Designing a nanobody against adenosylmethionine decarboxylase

The surface that this nanobody covers on Emticicia adenosylmethionine decarboxylase is mostly helical, with a little loop, and mixes hydrophobic, polar and charged side chains. All structures and binding outcomes described here come from computation rather than measurement.

Target sequence: MTYSKGLHILAEIDTTAIEALTDYAAAKQLLQKLIEKHRLTIVGEVFANFEGGGFTGVYCLTESHISIHTWPEFGRVTYDVFLSNFRNNNEAIVRDFHQELVAFFQPTALNLNELYR

Starting nanobody: QVKLEESGGGLVQAGGSLRLSCAASERSDSWRSMAWFRQAPGAEREFVAVIYLSIDLTYYADSVKGRFTISRDNAKVTVYLQMNNLKREDTAVYFCAVSELYIKSSAAVPNIYWGQGTQVTVSS

Numbering runs sequentially along each chain, without an antibody scheme. At the start, the binder's R32 in CDR1 forms a salt bridge with target E100, while its I55 and L57 in CDR2 rest along target A26 to K33. CDR3 reaches target A17, E19, E100, A103, F104 and Q106. Each variant is built from and compared with the template, meaning the best design so far.

1. What does W31R do in the binder's CDR1? Prediction: The substitution is harmful. W31 has no steady contact with the target, yet with arginine there the nanobody cannot be placed reliably. The contacts do not explain why, and the starting design remains the template.

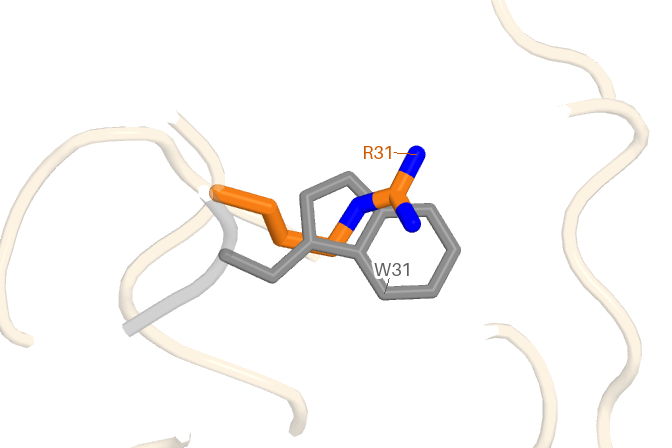
W31R has no target residue near enough to draw; close-ups show old side chains in gray, new ones in orange and target residues in blue. In every panel, a dashed line is a polar contact in that particular model; the description keeps to bonds found in a majority of the models.

2. How does Y52R, in CDR2, fare? Prediction: It is predicted to be harmful and is dropped. Binder Y52 makes no lasting contact, and the variant's position on the target is uncertain. The ring might help shape the binder's loops, but that is conjecture.

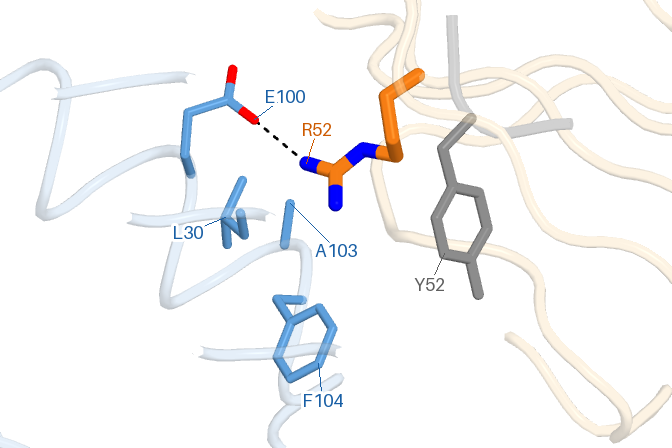
Y52R is shown with target L30, E100, A103 and F104.

3. What if Y52R comes together with K104R in CDR3? Prediction: The pair is harmful, so the template stands. Binder K104 lies against target A17 and E19 and hydrogen-bonds to the backbone of target F104. The variant yields no dependable arrangement, so what R104 does in its place cannot be seen.

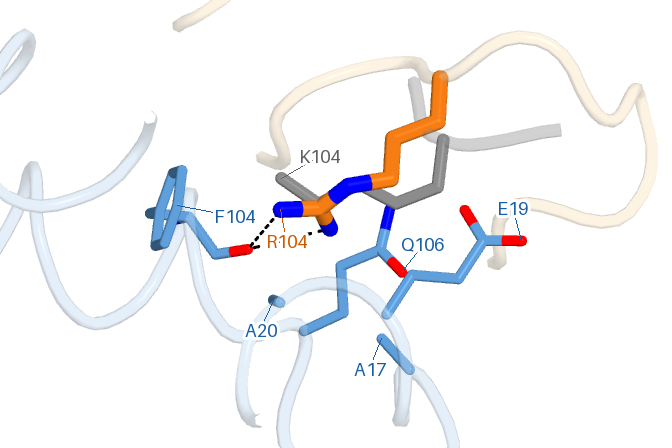
K104R appears with target A17, E19, A20, F104 and Q106.

4. What happens when S105G removes a side chain from CDR3? Prediction: This is helpful, and the variant becomes the template. Serine's hydrogen bond to target E19 disappears and glycine makes no steady contact, but neighbouring binder K104 now leans against target F104. Glycine's flexibility may let the loop settle in a way that outweighs one hydrogen bond.

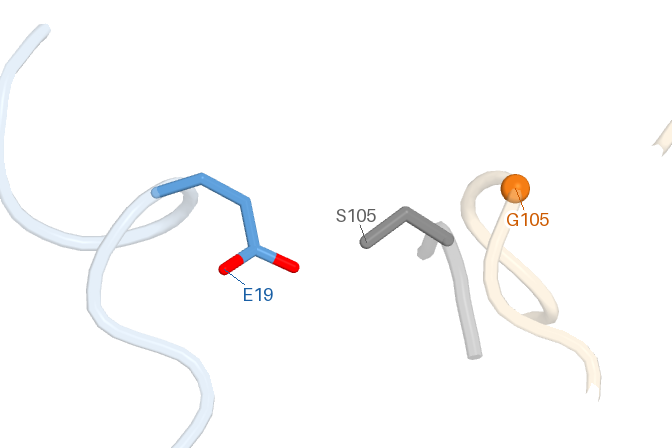
S105G is shown beside target E19.

5. Does A108T, further along CDR3, make a difference? Prediction: It is predicted to be harmless, with no real gain. Neither alanine nor the larger, more polar threonine engages the target steadily, which probably explains the tolerance. The template keeps A108.

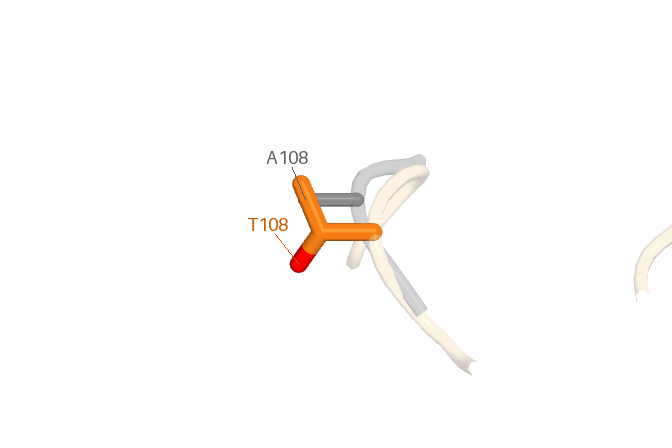
A108T is shown with no target residue in drawing range.

6. What comes of Y102R in CDR3? Prediction: The substitution is very harmful and is discarded. Binder Y102 nestles against target L30, A103 and F104 and hydrogen-bonds to target E100, while backbone hydrogen bonds link it to target A103 and Q106. With arginine, no convincing complex emerges. A flexible, charged chain is probably a poor replacement for a ring on this hydrophobic patch.

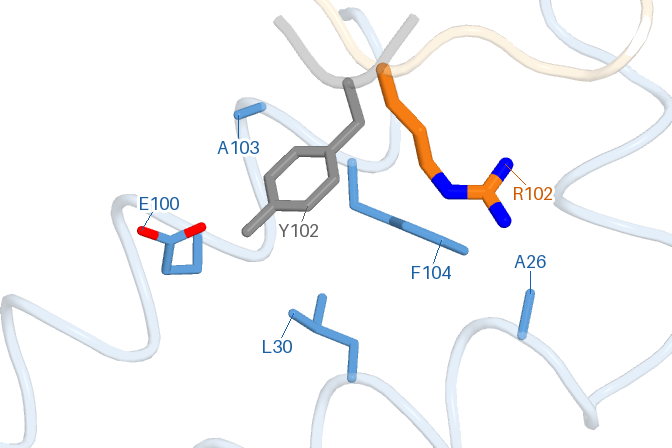
Y102R is drawn among target A26, L30, E100, A103 and F104.

7. And the opposite charge there, Y102D? Prediction: This too is predicted to be very harmful, and Y102 stays. The binding mode is again unresolved. Aspartate is likely too short and polar to cover target L30, A103 and F104, and it may repel target E100. That both charges fail suggests the ring's fit matters here.

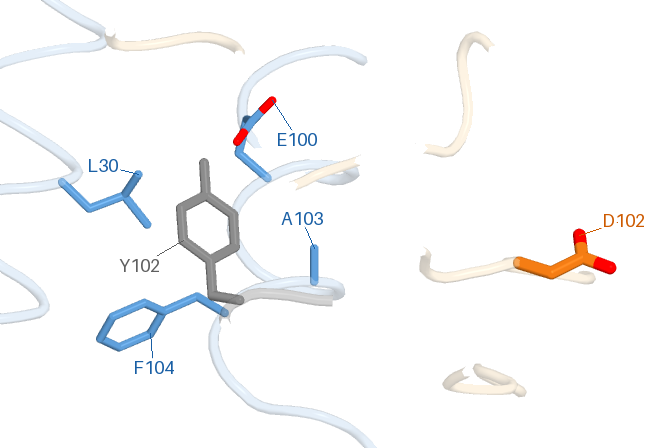
Y102D is laid onto the template's pose, with target L30, E100, A103 and F104.

8. How does CDR2 respond to L57F? Prediction: The effect is strongly harmful, so leucine is retained. In the template, binder L57 rests against target Q29 and K33, whose side chains offer nonpolar stems. The phenylalanine variant cannot be positioned with confidence. Although both residues are hydrophobic, a larger, rigid ring may not fit this shape.

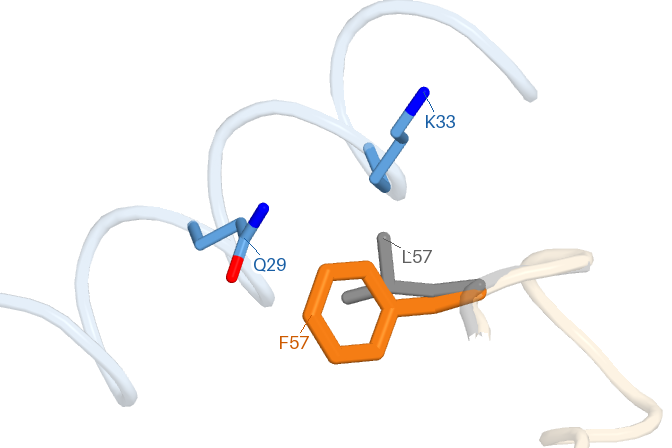
L57F is overlaid on the template's pose beside target Q29 and K33.

9. What does K104R do alone, on the template carrying G105? Prediction: It is predicted to be very helpful and joins the template. Lysine touches target F104 and hydrogen-bonds to its backbone. Arginine gives up the packing, keeps the hydrogen bond and adds a salt bridge with target E19. Its broad guanidinium group has several hydrogen-bond donors, which plausibly lets it serve both partners. Variant 3 differs in carrying Y52R and lacking G105, and either could mask the benefit.

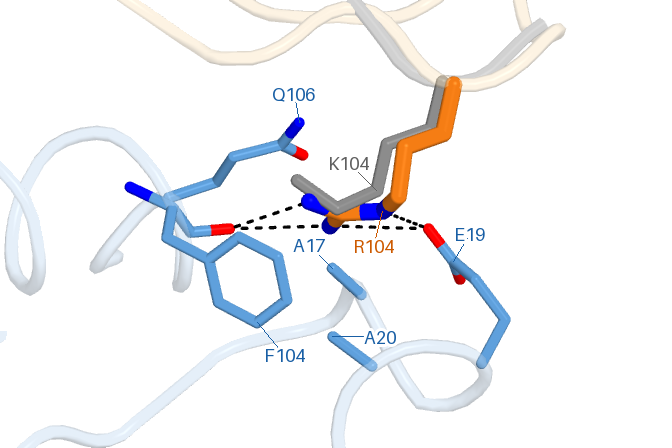
K104R is seen near target A17, E19, A20, F104 and Q106.

10. With R104 and G105 in place, what is the effect of Y52R? Prediction: It is very harmful, and the template is unchanged. Binder Y52 still has no steady partner on the target, yet replacing it leaves the complex poorly defined. No lost tyrosine contact accounts for this.

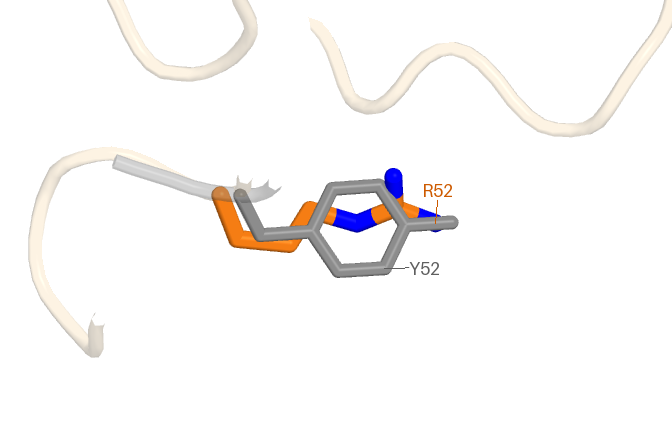
Y52R is shown without any target residue close enough to draw.

11. What about R104K combined with I112A, both in CDR3? Prediction: Together they are highly harmful, and neither is kept. The variant removes the arginine that bridges to target E19, shortens an isoleucine with no steady target contact, and has no reliable placement. Variant 9 makes the loss of arginine a likely cause, but I112A may contribute.

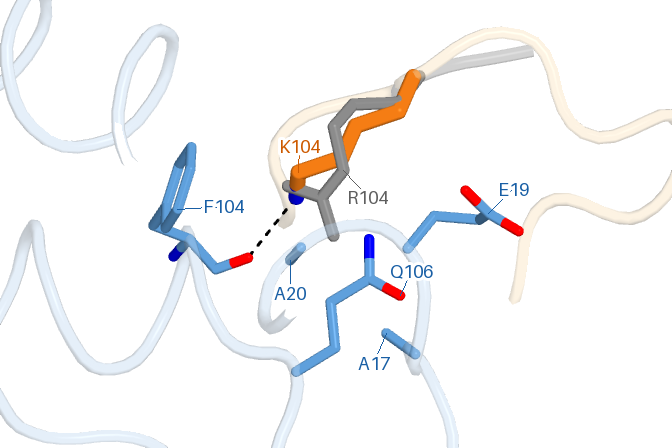
R104K is pictured with target A17, E19, A20, F104 and Q106.

12. What happens when W31R and Y52R are made together? Prediction: The combination is predicted to be helpful, and both enter the template. Where the two aromatic residues had no steady contacts, binder R31 forms salt bridges with target D96 and E100, and both touches and hydrogen-bonds to target Q99. Binder R52 also pairs with target E100. Elsewhere, binder I55 gains contact with target L34, while binder R32 loses its hold on target E100 and A103. Positive charges suit this acidic stretch, but context evidently matters: variant 10 differs only in lacking W31R, yet W31R alone harms the starting design. The arginines may depend on each other, on the earlier CDR3 substitutions, or on both.

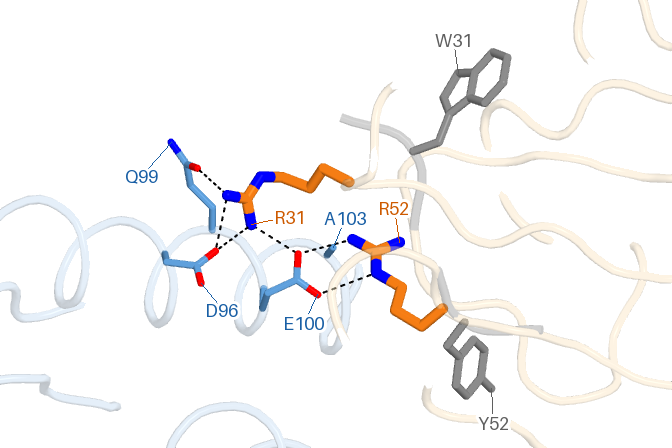
W31R and Y52R are shown with target D96, Q99, E100 and A103.

13. How do I55Q and D56P fare as a pair in CDR2? Prediction: They are very harmful and are set aside. Binder I55 sits against target L30, K33 and L34, whereas binder D56 only grazes target K33. The variant has no trustworthy pose. Glutamine may be too polar for the leucines, or proline may distort the loop, and the two effects cannot be separated.

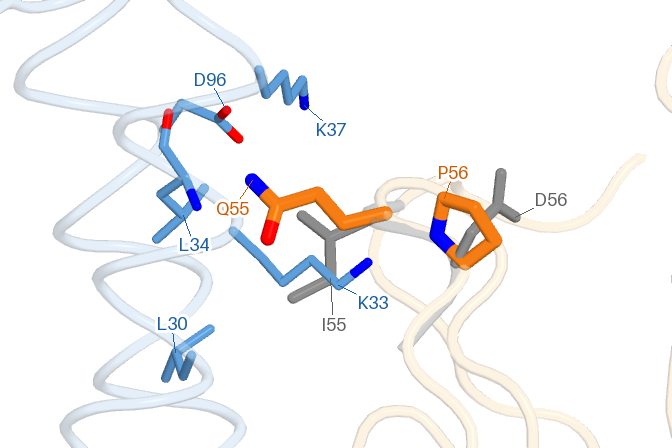
I55Q and D56P are laid onto the template's pose, with target L30, K33, L34, K37 and D96.

14. What does E100Q do to the binder's CDR3? Prediction: Removing this charge is predicted to be harmless, though without benefit, so the template keeps glutamate. Both side chains merely brush target A103, suggesting that the charge matters little to the interface.

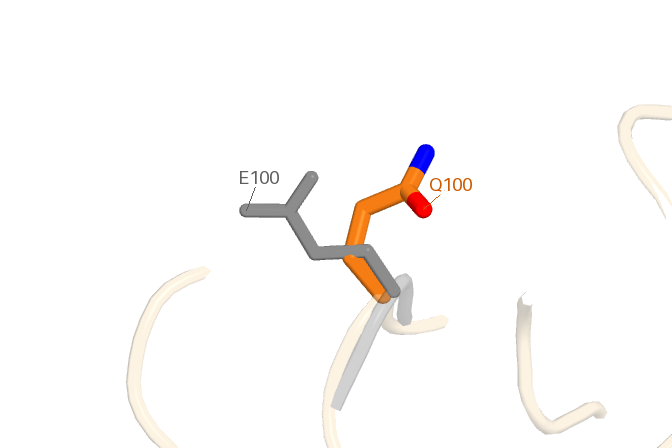
Binder E100Q appears with no target residue near enough to include.

15. What follows from R31Y in CDR1? Prediction: The substitution is very harmful, and R31 stays. Tyrosine cannot reproduce arginine's salt bridges with target D96 and E100, and the nanobody's placement becomes uncertain. As in variant 10, an aromatic residue at 31 fares badly alongside R52, suggesting that this arrangement needs the positive charge.

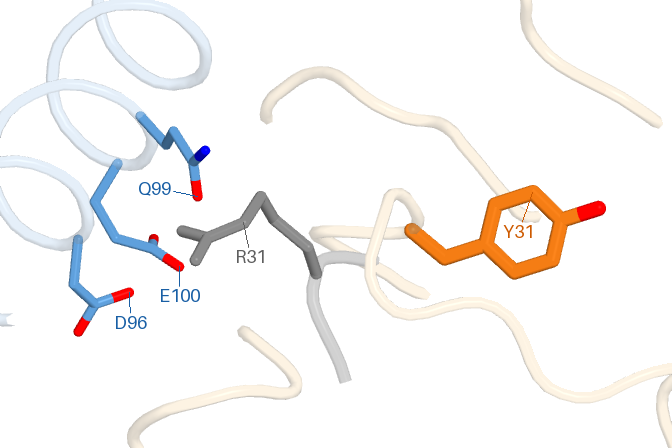
R31Y is drawn beside target D96, Q99 and E100.

The best design overall is variant 12, which carries W31R, Y52R, K104R and S105G and is predicted to bind far better than the start.

Final nanobody: QVKLEESGGGLVQAGGSLRLSCAASERSDSRRSMAWFRQAPGAEREFVAVIRLSIDLTYYADSVKGRFTISRDNAKVTVYLQMNNLKREDTAVYFCAVSELYIRGSAAVPNIYWGQGTQVTVSS

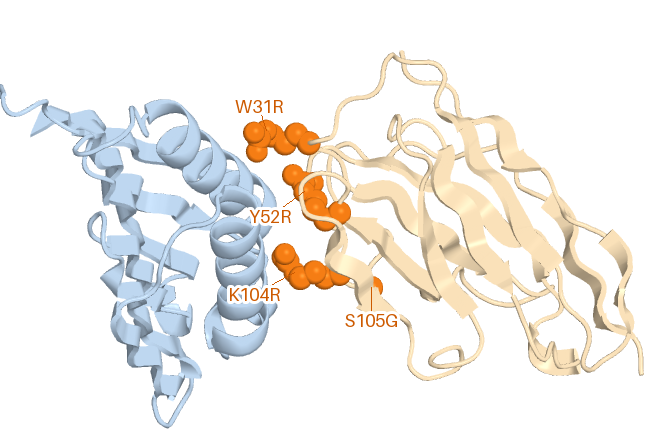
The whole final complex shows the target in pale blue and the binder in pale orange, with side chains that differ from the start as orange spheres.

Against this target, the predictions favor a hydrophobic centre flanked by positive charges. Binder Y102 supplies a ring for target L30, A103 and F104, while the aliphatic I55 and L57 cover the helix from target Q29 to L34. Arginine at binder 104 suits target E19, with glycine preferred over serine at 105. Arginines at binder 31 and 52, introduced together on that background, suit target D96 and E100. The predictions disfavor charge at binder 102, phenylalanine at 57, the I55Q and D56P pair, and R52 without R31. Mild substitutions at binder 100 and 108 are tolerated but add nothing.